Engineer: The target is a bacterial dihydrofolate reductase, with this sequence: MDIIVAVSENWGIGKSNKLLFNIPDDMARFRALSRGKTLIMGRETLESLPGGKPLPGRRNIVLTHRENYDAKGAEVVGSFKELFELLGEGIEDAALIGGGSLFSQLLSKCRKAYVTKIFAAPDADRYFPDLDADPEWVLESDEGDRYYNDLRYRFLVYSNKTPEC

The starting design is a 77-residue minibinder: QNVAEQIAELFEKFMEDNGAYDEELMEELEELAGGDEAAQKEAMEIMYDVLVENFPEDEEGSEIADFIAAVHLRAAQ

Predicted complex (target, then binder):
């Protein structure tokens, strides 16, 4: 299972329901990385998608403790055990897309994190774990500086030395 | 120019190229996209629904729909 996330200079990922950054190349990268993947998300993330519906043409799995939750066509699991039993070998083709609570809880089970780092620090109230401070995570790839208007950003790939199974 | 206005321009060109241009729809979308955050979100959801419902197998249409989805996702992560 891999992570797809965009972070600020201080690892901020959001402020309420507001977009921190609009970078067209980052949106295109999300599409490229998520194509053909099984998407893993929390309930609030599903409800934030257009119309509160799963993304078409892909397998969508929602993790929630709510009973009889109508996920509008997404598969529903109630625990991490149930999630991993459902996926089996398919975990290799899964992408974790949020939210912040699931990122933190599942970080140690992920193999790679595809990180767009934007070198700006707007106010944020949600954060991704600082992978540069985590000894289990290694920067594997850095595509160098890119610019959109005055925003400097980089496409980074981190790898987990010892993913938990 | 905000993200909803950028997407509306892509959407308008796509609809013209596919013989599906609708002047009344585009006037509504332009008004919404130029409005507040709630209006901008509404504009994007209208465009998304049109693309997914009427052009589900079109590569360019799917690209615009996935752009809208990525904007929503990035706001919610």
């Amino acid at each position: 299972m891999d992570i797809i996330v965009a972070v600020s200079e201080n690892w901020g990922i959001g402020k309420s329901n507001k977009l921190l950054f609009n970078i067209p190349d980052d949106m295109a990268r999300f599409r490229a990385l998520s194509r053909g993947k099984t998407l893993i998300m929390g309930r609030e993330t599903l409800e934030s998608l257009p119309g509160g519906k799963p993304l078409p043409g892909r397998r969508n799995i929602v993790l929630t403790h709510r009973e009889n939750y109508d996920a509008k066509g997404a598969e529903v699991v109630g625990s991490f055990k149930e999630l991993f039993e459902l996926l089996g070998e398919g975990i290799e083709d899964a992408a974790l897309i949020g939210g912040g609570s699931l990122f933190s809880q599942l970080l140690s089970k992920c193999r790679k994190a595809y990180v767009t780092k934007i070198f700006a620090a707007p106010d944020a109230d949600r954060y991704f774990p600082d992978l540069d401070a985590d000894p289990e995570w290694v920067l594997e790839s850095d595509e160098g500086d890119r610019y959109y208007n005055d925003l400097r950003y980089r496409f980074l790939v981190y790898s987990n030395k010892t993913p938990e199974c | 120019q905000n993200v909803a206005e950028q997407i509306a321009e892509l959407f308008e060109k796509f609809m013209e190229d596919n013989g599906a241009y609708d002047e009344e729809l585009m006037e509504e979308l332009e008004e919404l996209a130029g409005g507040d955050e709630a209006a901008q979100k509404e504009a994007m959801e209208i465009m998304y629904d049109v693309l997914v419902e009427n052009f589900p197998e079109d590569e360019e249409g799917s690209e615009i729909a996935d752009f809208i989805a990525a904007v929503h996702l990035r706001a919610a992560q």

How does it sit on the target?

Analyst: Every structure and outcome here is a prediction, with no binding measurements behind it. The binder's fourth helix supplies most of the interface. Its Asp66 forms salt bridges with target Arg31 and Arg58, its Arg74 pairs with target Asp26, and residues between them lie against target Met27, Phe30, Leu49, Pro50 and Leu55. The third helix rests on the target loop carrying Pro50 and Pro56, while the binder's terminal Gln77 hydrogen-bonds to the target backbone. This design is the reference until a variant betters it.

Engineer: What about Leu73Met with Arg74Asp? The leucine touches target Phe30 and Ile97, and the arginine meets Val5, Ala6 and Met27 as well as Asp26.

Analyst: The pair is predicted to weaken binding greatly, and no reliable pose emerges. Placing a carboxylate near target Asp26 probably turns attraction into repulsion, though the methionine could contribute too.

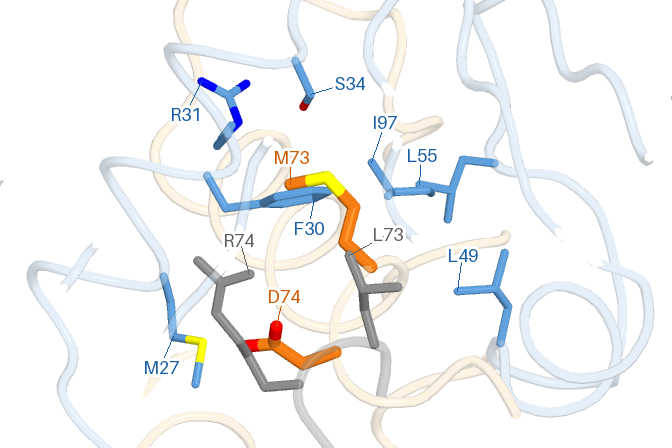
Arg74Asp and Leu73Met overlaid on the earlier pose, with old side chains gray, new ones orange, and target residues including Met27, Phe30 and Ile97 blue. These views use one predicted model apiece and draw its polar contacts as dashes; only those that persist from model to model count as bonds in the text.

Engineer: And Glu63Leu with His72Tyr? The glutamate lies against target Arg31, the histidine against Ser48, Leu49 and Pro50.

Analyst: This variant underperforms badly in silico. It has no dependable placement on the target, so contacts cannot tell us which change is responsible.

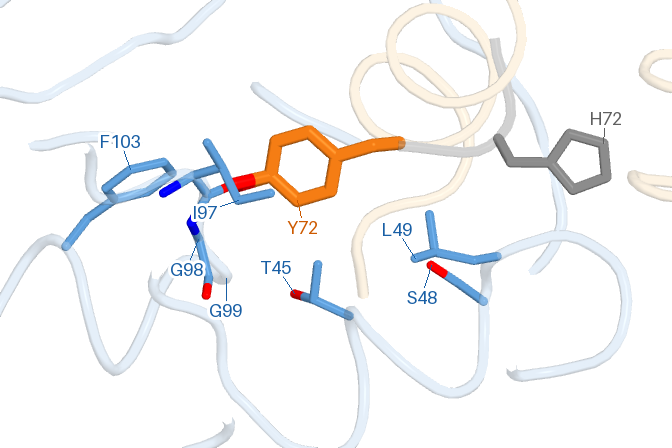
His72Tyr near target Thr45, Ser48, Leu49 and Ile97.

Engineer: Take Glu45Phe, Asp66Glu and His72Glu together. Binder Glu45 touches target Pro50, Asp66 bridges the two target arginines, and His72 sits on the loop around Leu49.

Analyst: The modelled interface deteriorates severely, again leaving the pose uncertain. A longer acid might misalign the salt bridges, and a charge might sit poorly on that largely nonpolar loop, but these effects cannot be separated.

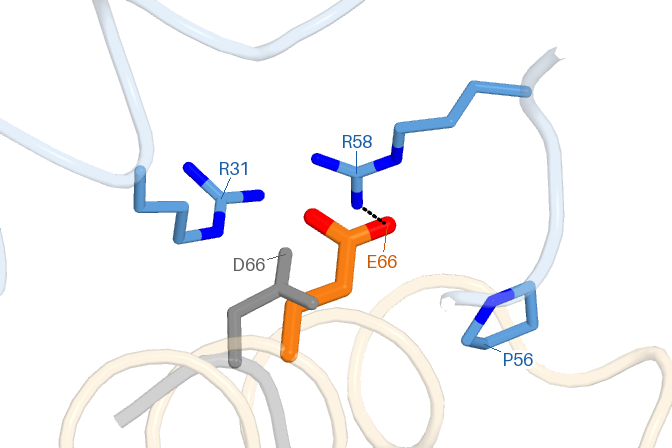
Asp66Glu beside target Arg31, Pro56 and Arg58.

Engineer: How does Ala69Met do alone? The alanine contacts target Pro50 and Leu55.

Analyst: It is predicted to weaken binding. Methionine keeps both partners and reaches target Leu49, but binder Glu45 and Val52 lose the target's loop prolines, and binder Glu59 loses its salt bridge to target Arg35. The long side chain may wedge neighbouring parts of the interface apart.

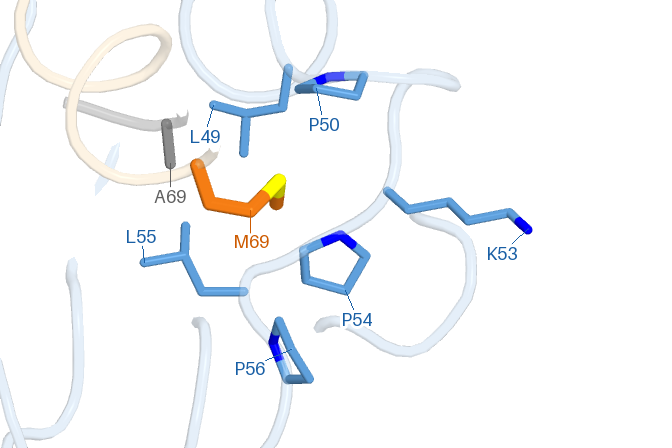
Ala69Met among target Leu49, Pro50, Leu55 and Pro56.

Engineer: What happens with Asp66Asn, at the position paired with target Arg31 and Arg58?

Analyst: It underperforms the reference in silico. Asparagine lies against target Leu55, Pro56 and Arg58 and hydrogen-bonds to the Pro56 backbone, but the aspartate's salt bridges are gone. Since the two side chains are nearly the same size, losing the negative charge is the likely cost.

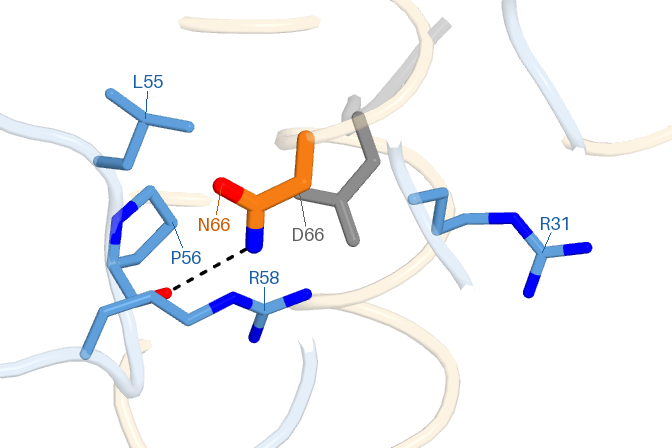
Asp66Asn with target Arg31, Leu55, Pro56 and Arg58.

Engineer: And His72Phe, where the histidine meets target Ser48, Leu49 and Pro50?

Analyst: The modelled interface improves, and this becomes the reference. Phenylalanine retains target Leu49 and Pro50 while giving up Ser48. A wholly nonpolar ring probably suits these hydrocarbon side chains better than histidine, whose polar nitrogens are costly to take out of water.

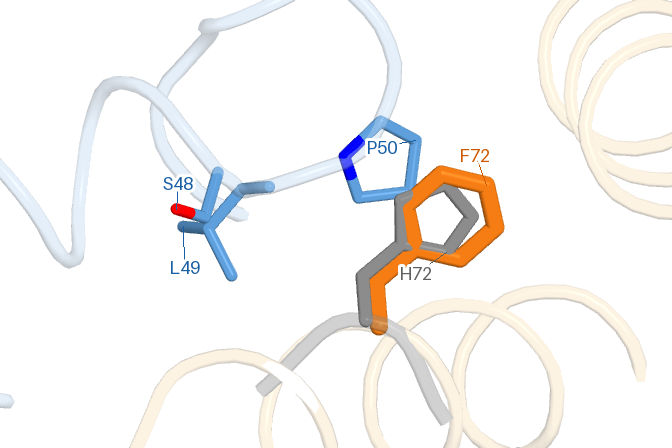
His72Phe against target Ser48, Leu49 and Pro50.

Engineer: On that background, what does Asp66Tyr do? The aspartate still pairs with both target arginines.

Analyst: It is predicted to weaken binding. Tyrosine spreads across target Phe30, Arg31, Ser34, Leu39, Leu55, Pro56 and Arg58, and hydrogen-bonds to the Pro56 backbone. As with asparagine, broader packing apparently cannot repay the lost salt bridges.

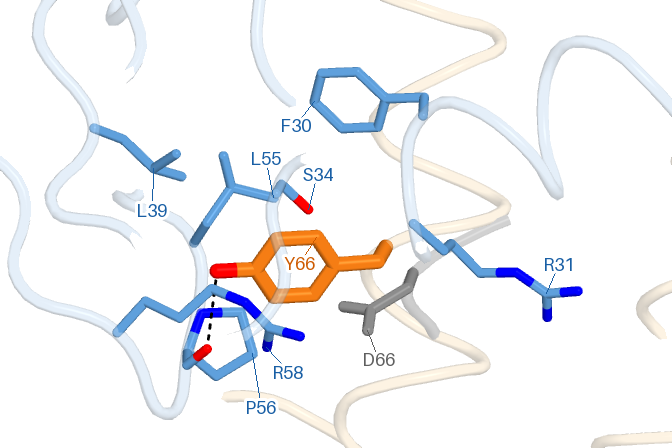
Asp66Tyr amid target Phe30, Arg31, Pro56 and Arg58.

Engineer: Consider Lys41Tyr, Ala69Val and Leu73Ala. The lysine only grazes target Asn17, the alanine touches Leu55, and the leucine meets Phe30 and Ile97.

Analyst: Together they underperform by a wide margin in silico. The tyrosine finds no lasting partner, and the valine keeps target Leu55. The new alanine still touches target Phe30 but no longer reaches Ile97. A hydrophobic gap left by the leucine is a plausible cause, although no change is isolated.

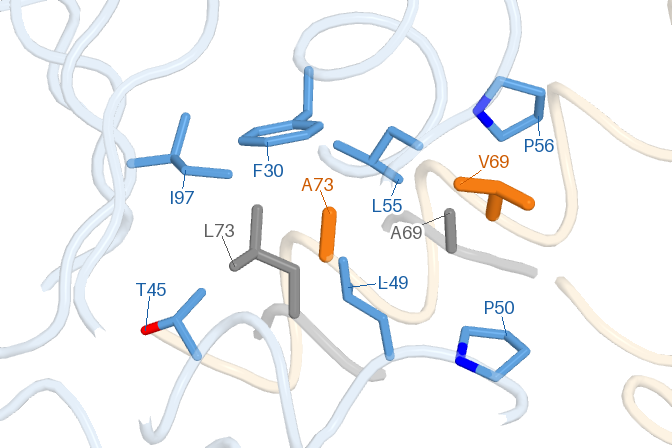
Leu73Ala and Ala69Val near target Phe30, Leu55 and Ile97.

Engineer: What of Leu51Ile with Ala70Tyr? The leucine has no consistent target contact, and the alanine rests on target Met27 and Phe30.

Analyst: This pair is predicted to strengthen binding, and both changes carry forward. Tyrosine preserves the alanine's packing and adds hydrogen bonds to target Asp26 and the backbone of Phe21 and Ile23. The isoleucine stays off the interface. A ring that fills space while delivering a hydroxyl to polar partners could explain the gain, but an indirect contribution from Leu51Ile remains possible.

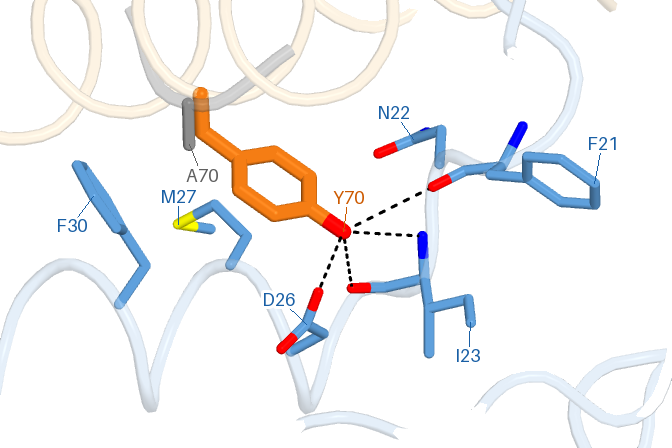
Ala70Tyr with target Phe21, Ile23, Asp26, Met27 and Phe30.

Engineer: How does Glu63Leu fare by itself? The glutamate still leans on target Arg31.

Analyst: Predicted binding is essentially unchanged, so the reference stays. Leucine leans on the same arginine, suggesting that this contact needs no charge. It also points to His72Tyr as the likelier problem in the earlier pairing, though the background differs.

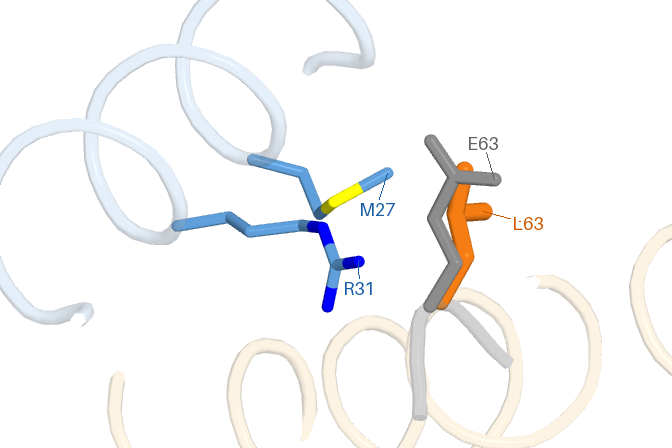
Glu63Leu beside target Met27 and Arg31.

Engineer: And Phe72Met, replacing the ring on target Leu49 and Pro50?

Analyst: The modelled interface deteriorates. Methionine holds only target Pro50, and binder Asp49 loses a salt bridge to target Lys53. Being nonpolar seems insufficient here, since a flat, rigid ring probably covers the loop better than a flexible chain.

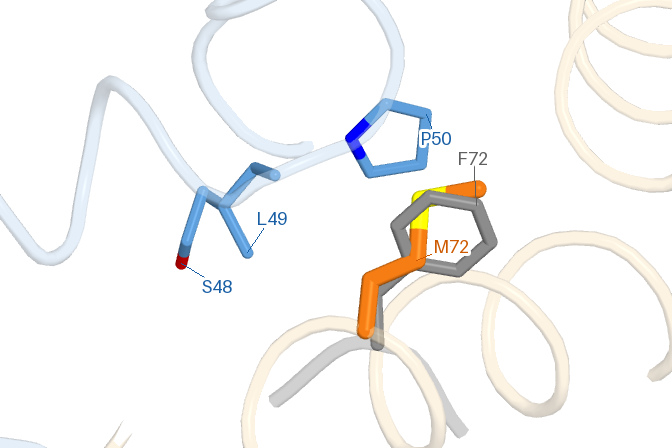
Phe72Met next to target Ser48, Leu49 and Pro50.

Engineer: In the third helix, binder Tyr48 touches target Pro50 and hydrogen-bonds to the Pro54 backbone. What does Tyr48Phe do?

Analyst: It outperforms the reference in silico and replaces it. The hydrogen bond goes with the hydroxyl, but the ring now contacts target Pro56 as well as Pro50, and binder Lys41 gains target Leu19. Without a hydroxyl to satisfy, the ring may settle more freely against the prolines.

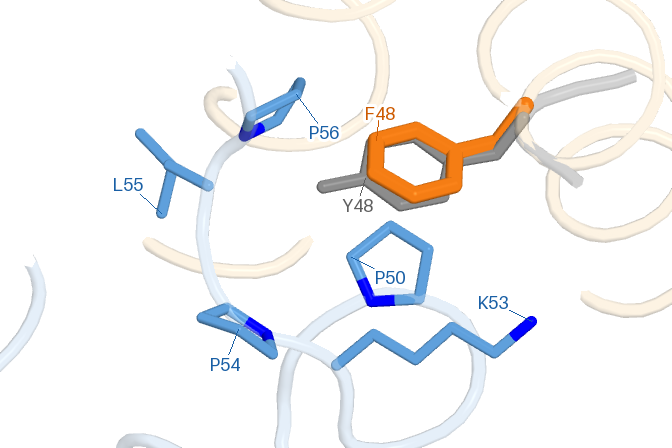
Tyr48Phe along target Pro50, Pro54 and Pro56.

Engineer: What about Glu63Met, Phe72Gln and Ala75Pro? On the target, the glutamate touches Arg31, the ring Leu49 and Pro50, and the alanine Leu19.

Analyst: The combination is predicted to weaken binding sharply. Methionine keeps target Arg31, glutamine loses Leu49, and proline meets Lys18 instead of Leu19. Removing the ring and putting proline into a helix are both plausible liabilities, with their shares unresolved.

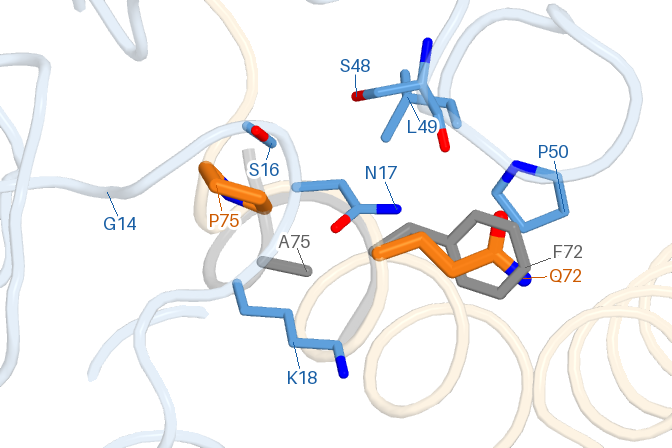
Ala75Pro and Phe72Gln near target Lys18, Leu49 and Pro50, with the old binder overlaid on the new pose.

Engineer: And Phe67Ile, Ile68Phe and Ala75Leu? The phenylalanine contacts target Asn22 and Met27, the isoleucine Pro50, and the alanine Leu19.

Analyst: Here the modelled interface deteriorates greatly. The new isoleucine keeps only target Met27, the new ring just brushes Pro50, and the leucine shifts to Lys18. Binder Val3 and Gln6 also lose target Asn22. Redistributing bulk along the helix may disturb how the binder seats, but no single change can be blamed.

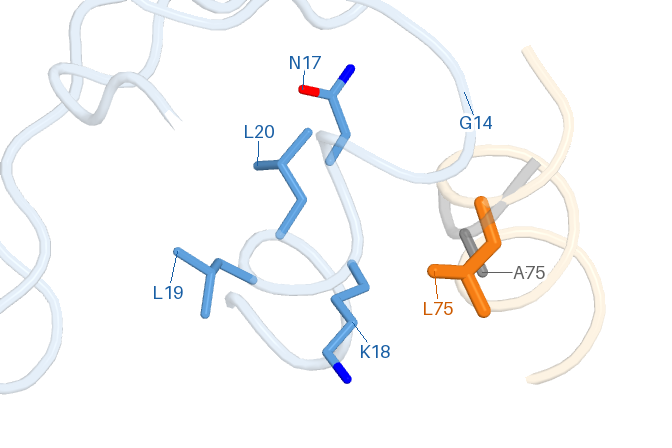
Ala75Leu beside target Asn17, Lys18 and Leu19.

Engineer: Take Tyr70Arg with Leu73Gly. The tyrosine hydrogen-bonds to target Ile23 and Asp26 and lies on Met27 and Phe30, while the leucine touches Phe30, Leu49 and Ile97.

Analyst: This variant underperforms heavily in silico, with no trustworthy pose. Glycine removes a hydrophobic side chain and tends to loosen helices, while arginine is unlikely to reproduce the tyrosine's fit. Either or both could be responsible.

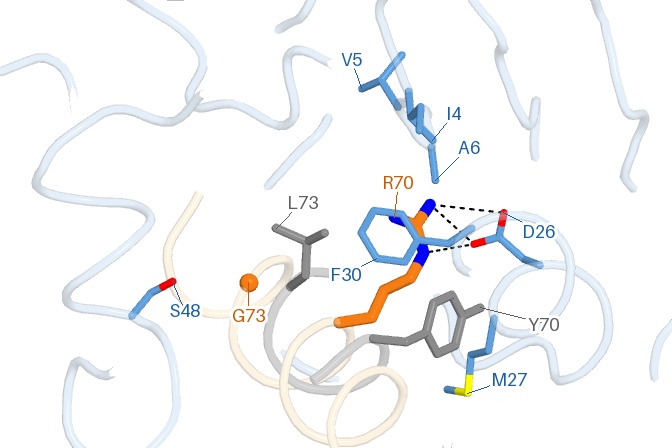
Tyr70Arg and Leu73Gly with target Asp26, Met27 and Phe30.

Engineer: How about Met26Gln, Glu63Leu and Ala69Val? The methionine, in the binder's second helix, has no regular target partner. The glutamate touches target Arg31 and the alanine Leu55.

Analyst: The set is predicted to strengthen binding and becomes the reference. Glutamine stays off the interface, leucine keeps target Arg31, and valine adds Pro50 to Leu55. Valine may fill a modest space where methionine is too long, though Met26Gln could act through the binder's fold. The result also suggests that valine is not the main problem in the variant containing Leu73Ala.

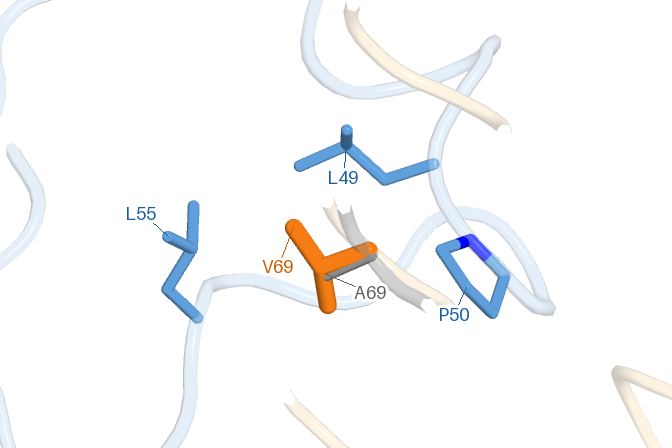
Ala69Val among target Leu49, Pro50 and Leu55.

Engineer: Which design is best overall?

Analyst: That one, which far outperforms the start in silico. It carries Met26Gln, Tyr48Phe, Leu51Ile, Glu63Leu, Ala69Val, Ala70Tyr and His72Phe, and its predicted interface is confident. Its sequence is: QNVAEQIAELFEKFMEDNGAYDEELQEELEELAGGDEAAQKEAMEIMFDVIVENFPEDEEGSLIADFIVYVFLRAAQ

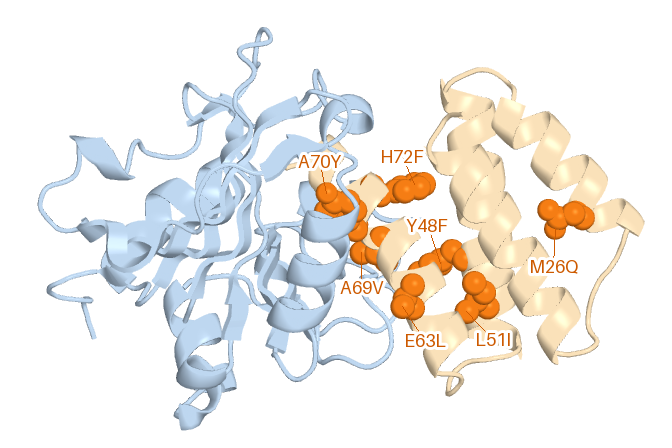
The whole final complex, with the target pale blue, the binder pale orange, and side chains that differ from the start as orange spheres.

Engineer: So what does this target want from a binder?

Analyst: The predictions favor a helix with a nonpolar face between charged anchors: binder Asp66 against target Arg31 and Arg58, and binder Arg74 against target Asp26. Single changes support keeping the aspartate and placing phenylalanine at binder positions 48 and 72, on the target loop spanning Leu49 to Pro56.

Evidence from combined changes is less direct. It favors keeping the arginine, with tyrosine at binder position 70 for both packing and hydrogen bonds, leucine at 73 to reach target Phe30 and Ile97, and a compact valine at 69. Binder position 63 accepts either glutamate or leucine.

The predictions argue against neutralizing binder position 66 or putting methionine at 69 or 72. More tentatively, they disfavor shrinking 73, reversing the charge at 74, placing tyrosine, glutamate or glutamine at 72, and using proline or leucine at 75. Extra contacts appear worthwhile only when the key salt bridges and neighbouring packing survive.